The target was a restriction system protein Mrr-like N-terminal domain-containing protein from a marine sediment metagenome, and this sequence may be one domain of it: MSSEIVTDALAQIPLATEYAQFAWKCLKQRPAMVREIRWLYDATGDWWTIKEGLEELKRMGLAEAKDGVWDLTVFGKKVKDVQRNVALV

The starting design was an 88-residue minibinder: MSPEEQEREIRRGARRRALLMIRLQRAIAAGDQEAVDETTEMLVFALGVYLGVDREEALRLIDEQLRAGYGSLADHYREFYRIARRRA

Here is the predicted structure of the unmutated complex.
């Protein structure tokens, strides 16, 4: 059951916006504030795009914020681990 | 990811890392240890995101860039671009 839900999330990530996909790459490395991820993305014009990407990850159950710091949920960490194993193939 | 999107991502990452290297060099020259530590951690983060390297390898790459003695943004950019292209 949890394996099917994890597999579904894995399939959804490539279909997410580029902002969500970039935020995913960032949070797989460590927890981060919006401003840190935004700076790495170097998004010109749209200050809110990385925030929207993070909210998209939250809607997918992959990420959450606590006291302004975004991090993977327990579910997000499971998806990260499975993604790593699939990438080896 | 398309070749065009991959190239854009490589250039973006190389530029961000080059900017951080300049900031790091300035912090070292100023003796500002807080800025050195903060900038180093941002570099480790950027290297992990864009190149997929772990902390140990990230620190090694940073040290190599510092020892190279590049004085310009363009030099740091070209080296990071070369590294990213080779690893892609």
């Amino acid at each position: 059951m949890s394996s099917e839900i994890v597999t579904d999330a894995l399939a959804q990530i490539p279909l997410a916006t580029e902002y969500a996909q970039f935020a995913w790459k960032c949070l797989k490395q460590r927890p981060a504030m919006v401003r840190e991820i935004r700076w790495l993305y170097d998004a010109t014009g749209d200050w809110w795009t990385i925030k929207e990407g993070l909210e998209e990850l939250k809607r997918m159950g992959l990420a959450e914020a606590k006291d302004g710091v975004w991090d993977l949920t327990v579910f997000g960490k499971k998806v990260k681990d499975v993604q790593r194993n699939v990438a080896l193939v | 990811m398309s070749p065009e999107e991959q190239e854009r991502e490589i250039r973006r990452g190389a530029r961000r890392r080059a900017l951080l290297m300049i900031r790091l060099q300035r912090a070292i020259a100023a003796g500002d240890q807080e800025a050195v530590d903060e900038t180093t951690e941002m570099l480790v983060f950027a290297l992990g995101v864009y190149l997929g390297v772990d902390r140990e390898e990230a620190l090694r790459l940073i040290d190599e860039q510092l020892r190279a003695g590049y004085g310009s943004l363009a030099d740091h950019y070209r080296e990071f671009y070369r590294i990213a292209r080779r690893r892609a």

The target site comprised helical residues E18, F22, K25, C26, Q29, E36, W39, L40 and Y41, with R30, A32 and D42 in loops. The binder's first helix lay along the target's W39 to D42 stretch and reached K25, while its second helix covered the surface around target F22, C26, Q29 and L40. All structures and effects on binding described here were computed, and none was tested by experiment.

Round 1 made the replacement M42F in the binder's second helix, where methionine had rested against target E36 and L40. Predicted affinity increased, and the variant became the running best. F42 kept those neighbors and also reached target W39. A broad, rigid ring probably covered the exposed tryptophan and leucine better than a thin, flexible methionine.

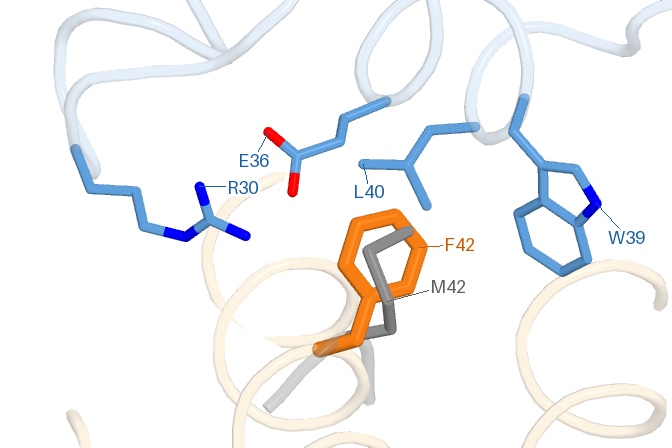
M42F near target R30, E36, W39 and L40, with the old side chain gray, the new one orange and target residues blue. Throughout, dashed lines are the polar contacts of just the one model drawn; the description keeps to bonds found in a majority of the models.

Round 2 tried Y70R at a binder loop position that had no consistent contact with the target. The variant was inferior by the score and was dropped. R70 also stayed clear of the target. Elsewhere, binder Y50 gained contact with target L40, binder R16 lost it, and binder R12 lost a salt bridge to target E18. Any effect was presumably indirect, perhaps through the binder's own fold.

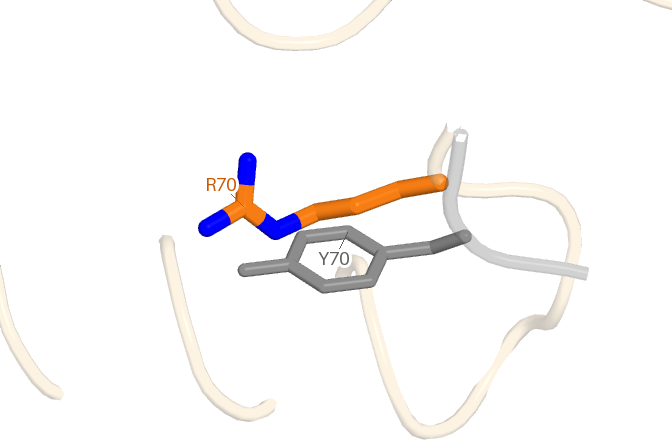
Y70R, with no target residue close enough to be drawn.

In round 3, F45H changed a second-helix residue that had nestled among target C26, Q29, R30, A32 and L40. The replacement was predicted to be strongly deleterious. The complex could not be modeled reliably, leaving the histidine's contacts unknown. Its smaller, more polar ring was probably a poor match for a pocket lined partly by cysteine, alanine and leucine.

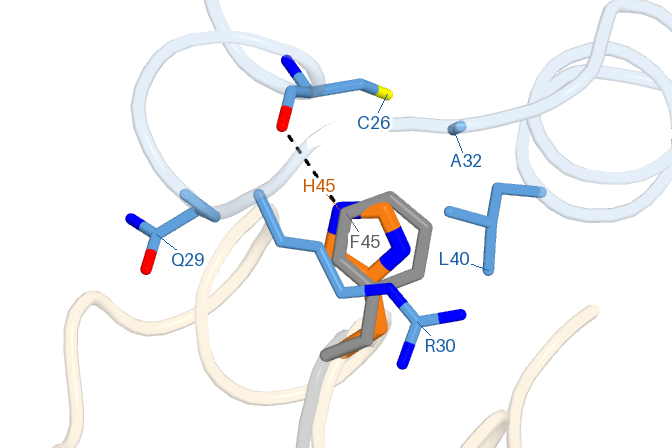
F45H with target C26, Q29, R30, A32 and L40.

Round 4 introduced Y50T, also in the second helix. The tyrosine had leaned on target F22 and formed a hydrogen bond to the backbone of target L40. Predicted affinity decreased sharply. T50 made no lasting contact, and the salt bridge from binder R12 to target E18 disappeared. Threonine has a hydroxyl too, but it was likely held too close to the helix to span the gap.

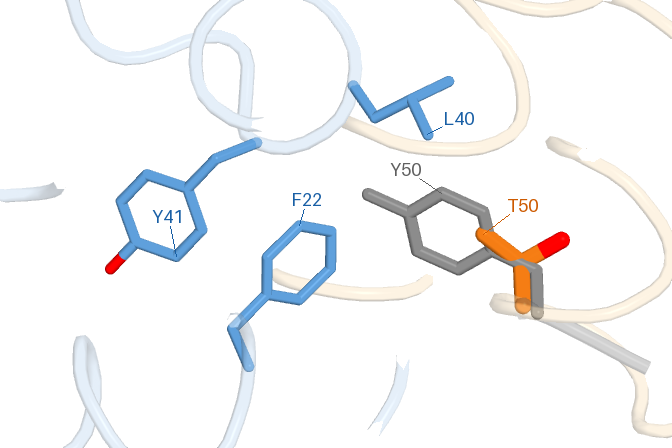
Y50T with target F22, L40 and Y41.

The replacement in round 5 was L20Q, in the first helix, where leucine had lain against target W39. By the score, this variant was far inferior. Q20 still touched W39, so the difference probably lay in the quality of the contact. An amide pays to shed its water and gains less than leucine from covering an indole ring.

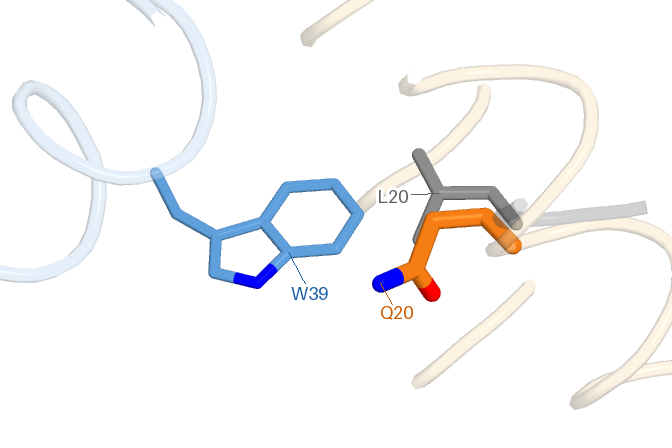
L20Q beside target W39.

Round 6 combined E9D and F45Y. Binder E9, in the first helix, had formed a salt bridge with target K25, and F45 had occupied the pocket by target C26 and A32. Together they were predicted to be highly deleterious. D9 kept the salt bridge, while Y45 added a hydrogen bond to the C26 backbone but lost contact with A32. Binder R12 again parted from target E18. The added hydroxyl may have unseated the ring, although neither replacement was tried alone.

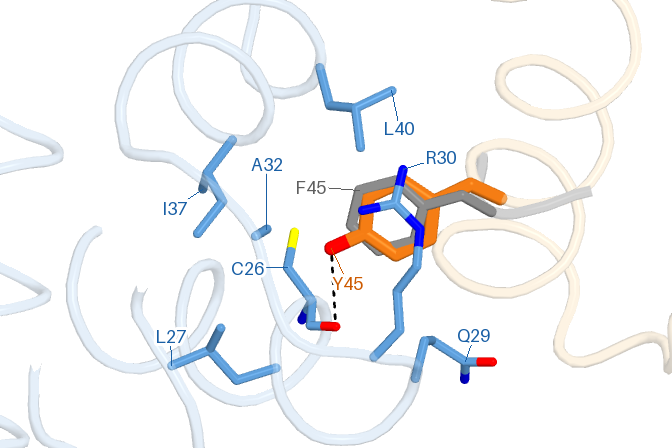
F45Y among target C26, Q29, R30, A32 and L40.

Round 7 paired R16E with F42R. Binder R16, in the first helix, had hydrogen-bonded to the backbone of target W39 and lain against W39 and L40, and F42 had covered target E36, W39 and L40. Predicted affinity decreased greatly, and no trustworthy binding arrangement emerged. Glutamate cannot donate arginine's hydrogen bond and would bring negative charge near target D42, while R42 would put a charge on a largely nonpolar patch. Either could have been responsible.

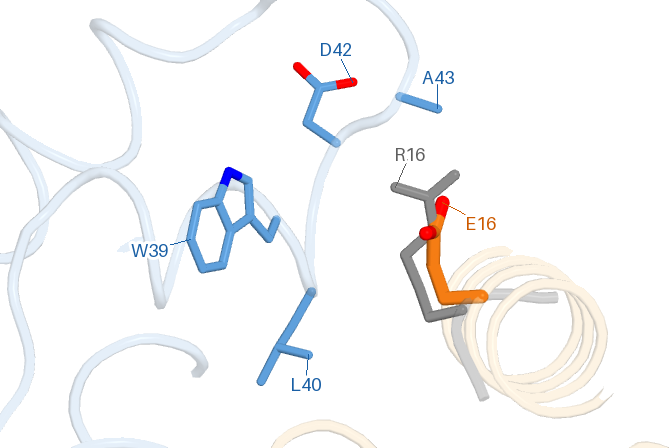
R16E with target W39, L40, D42 and A43.

In round 8, R12M and R16F replaced two first-helix arginines. Binder R12 had bridged to target E18, hydrogen-bonded to the Y41 backbone and touched Y41 and D42, while R16 had engaged target W39 and L40. The pair was far inferior by the score, and the binder's placement was uncertain. Nonpolar side chains could not supply the backbone hydrogen bonds or complement the nearby acids, a plausible cause that could not be divided between the two positions.

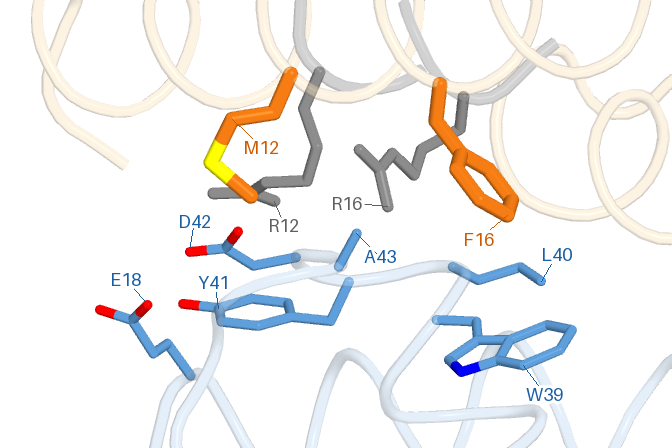
R12M and R16F with target E18, W39, L40, Y41 and D42.

Round 9 tested Y50I, replacing the tyrosine that spanned target F22 and the L40 backbone. A large decrease in predicted affinity followed. I50 only grazed F22 and had no group to make the hydrogen bond. Taken with the threonine result, this suggested that neither a hydroxyl nor hydrophobicity sufficed on a short, branched side chain.

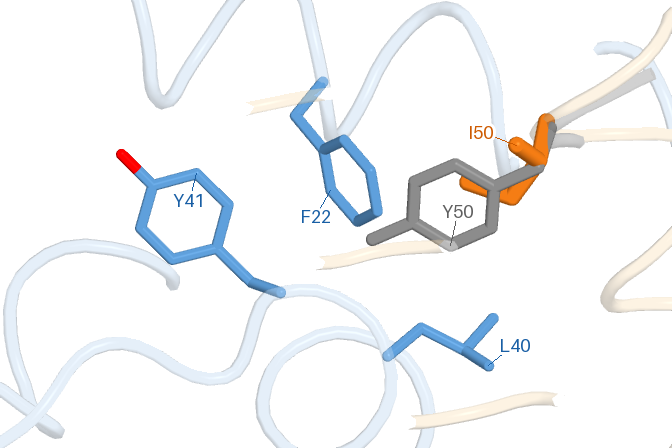
Y50I with target F22, L40 and Y41.

Round 10 made F42P, where the binder's ring had covered target E36, W39 and L40. This was predicted to be severely deleterious. P42 retained only a marginal contact with L40. Besides giving up the ring's surface, proline lacks the backbone NH needed within a helix and may have distorted the segment carrying binder F45.

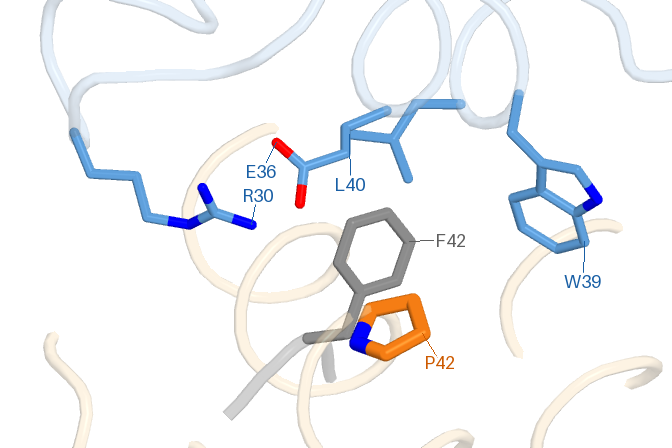
F42P with target R30, E36, W39 and L40.

In round 11, A46L enlarged a second-helix residue that had just brushed target L40. The variant was much inferior by the score and gave no dependable model of the complex. The alanine's light contact may have reflected a tight space, in which leucine would push the helix off the target or crowd its own neighbors.

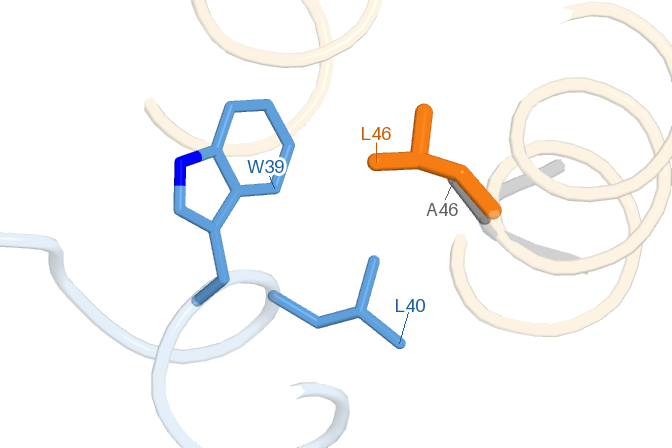
A46L near target W39 and L40.

Round 12 combined E9D with R12P in the first helix. Binder E9 had paired with target K25, and R12 had contacted target E18, Y41 and D42. Predicted affinity decreased steeply. D9 no longer held K25, and P12 touched only D42, without the salt bridge or backbone hydrogen bond. Since D9 had reached K25 in round 6, proline may have disturbed the helix here, but the contributions were not isolated.

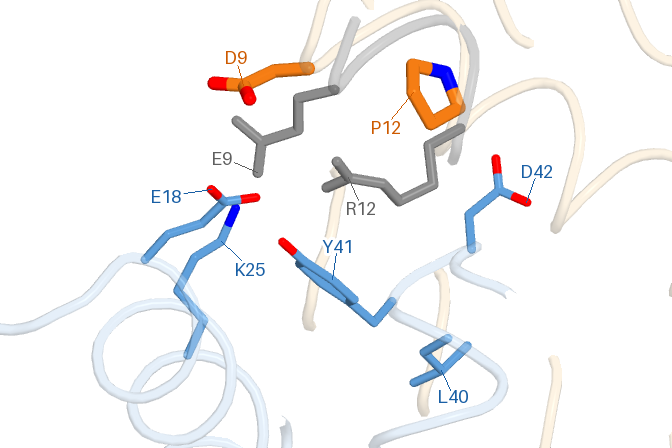
R12P and E9D with target E18, K25, L40, Y41 and D42.

The replacement in round 13 was F45L, at the ring surrounded by target C26, Q29, R30, A32 and L40. It was predicted to be very deleterious, and the models gave no credible docking. Leucine preserved the nonpolar character but not the size or flat shape. Alongside the histidine result and, less directly, the tyrosine one, this pointed to a pocket closely fitted to phenylalanine.

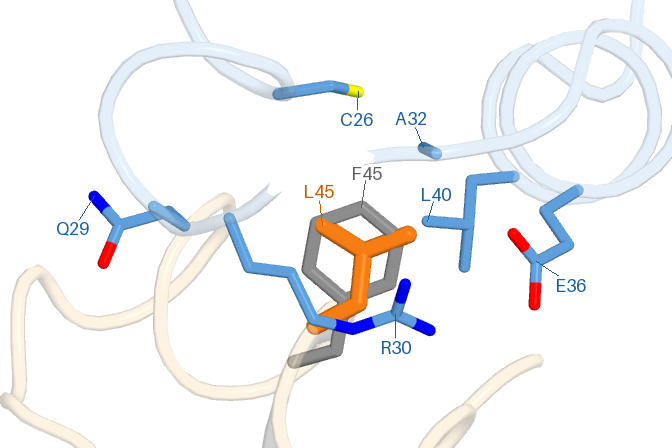
F45L with target C26, Q29, R30, A32, E36 and L40.

Round 14 tried L20V, shortening the binder leucine that lay against target W39. The score placed it as far inferior to the running best. V20 still met W39, binder Y50 gained contact with target L40, and binder R12 lost its bridge to target E18. These contacts did not readily explain so large an effect. Valine's shorter reach and lower helix propensity may both have mattered, and with glutamine's result this suggested a need for both leucine's shape and its nonpolar surface.

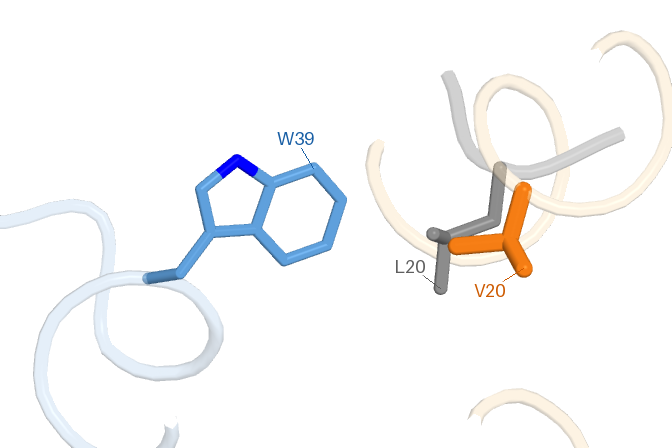
L20V beside target W39.

Round 15 introduced R17M in the binder's first helix and E34R in its second. Neither original residue had regularly touched the target. The pair was predicted to be beneficial and was carried forward with M42F as the running best. M17 and R34 also remained off the interface, and binder R12 lost its bridge to target E18, so the contacts did not account for the gain. A change in the binder's internal packing or charge distribution was possible, and neither replacement could be credited alone.

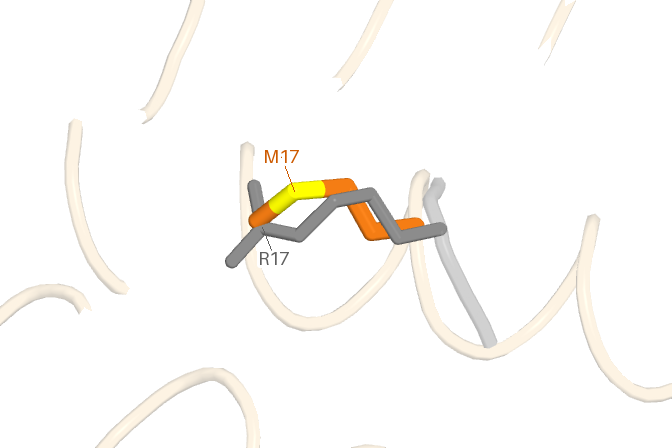
R17M, with no target residue near enough to be shown.

In round 16, R15S removed a first-helix arginine that had formed a salt bridge with target D42. The replacement was predicted to be roughly neutral and was not kept. S15 made no persistent contact with the target. The bridge probably contributed little, perhaps because it was exposed to water and binder R16 also paired with D42 in the running best.

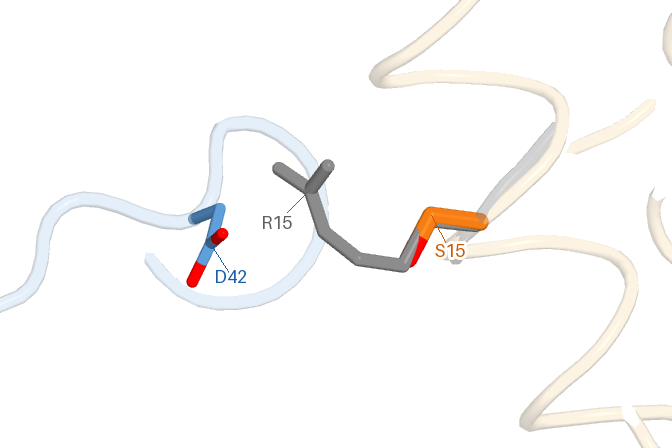
R15S near target D42.

Round 17 combined R16Y and V49Q. Binder R16 had contacted target W39, L40 and D42, with a hydrogen bond to the W39 backbone and a salt bridge to D42. V49, in the second helix, had sat against target F22, K25 and C26. Predicted affinity decreased by a wide margin, and the bound arrangement could not be established. Tyrosine removed a positive charge beside an acid and glutamine put an amide on a mostly nonpolar surface, so either might have contributed.

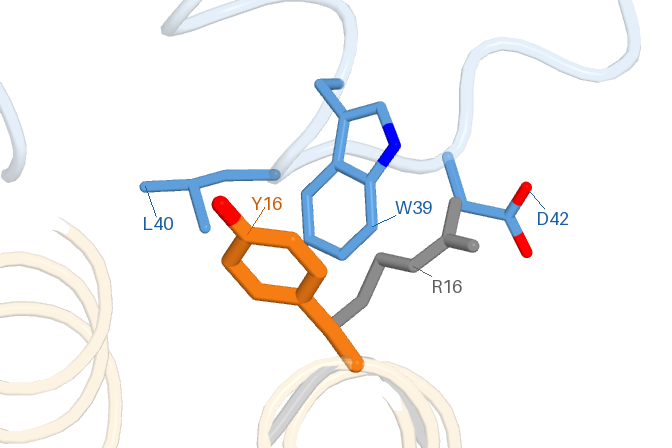
R16Y laid onto the earlier design's pose, with target W39, L40 and D42.

The best design overall came from round 15 and carried R17M, E34R and M42F. It was far superior to the starting design by the score, and its interface was predicted with confidence: MSPEEQEREIRRGARRMALLMIRLQRAIAAGDQRAVDETTEFLVFALGVYLGVDREEALRLIDEQLRAGYGSLADHYREFYRIARRRA

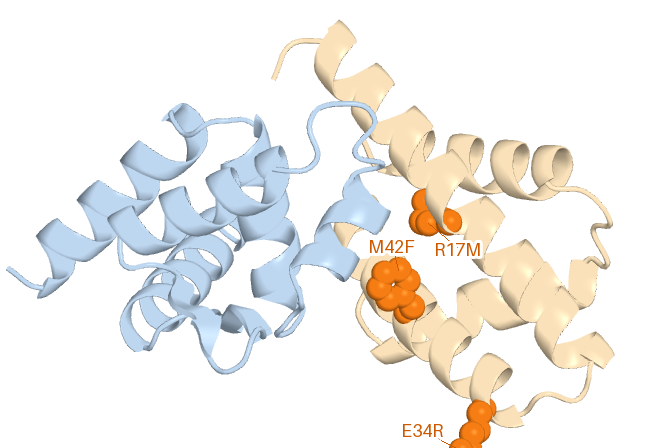
The whole final complex, with the target pale blue, the binder pale orange and side chains that differ from the start as orange spheres.

For this target, the predictions favored a closely fitted nonpolar center. That meant phenylalanine at binder position 45 in the pocket by target C26, A32 and L40, another at 42 over target W39 and L40, and leucine at 20 against target W39. Binder position 50 favored tyrosine, long enough to touch target F22 and hydrogen-bond to the L40 backbone, and position 46 favored a small alanine over leucine. Binder V49 covered target F22 and C26, though it was never varied alone, and binder G48, never varied, made a backbone hydrogen bond to target Q29.

At the polar edge, the predictions favored keeping binder R12 and R16, which hydrogen-bonded to the target's Y41 and W39 backbone near D42, although that evidence came only from paired replacements. The same caveat applied to binder E9 opposite target K25. Binder R15's salt bridge appeared dispensable, as did the bridge from binder R12 to target E18. The changes to avoid, by these predictions, were smaller or more polar side chains in the nonpolar center, extra bulk at position 46, and proline in either interface helix.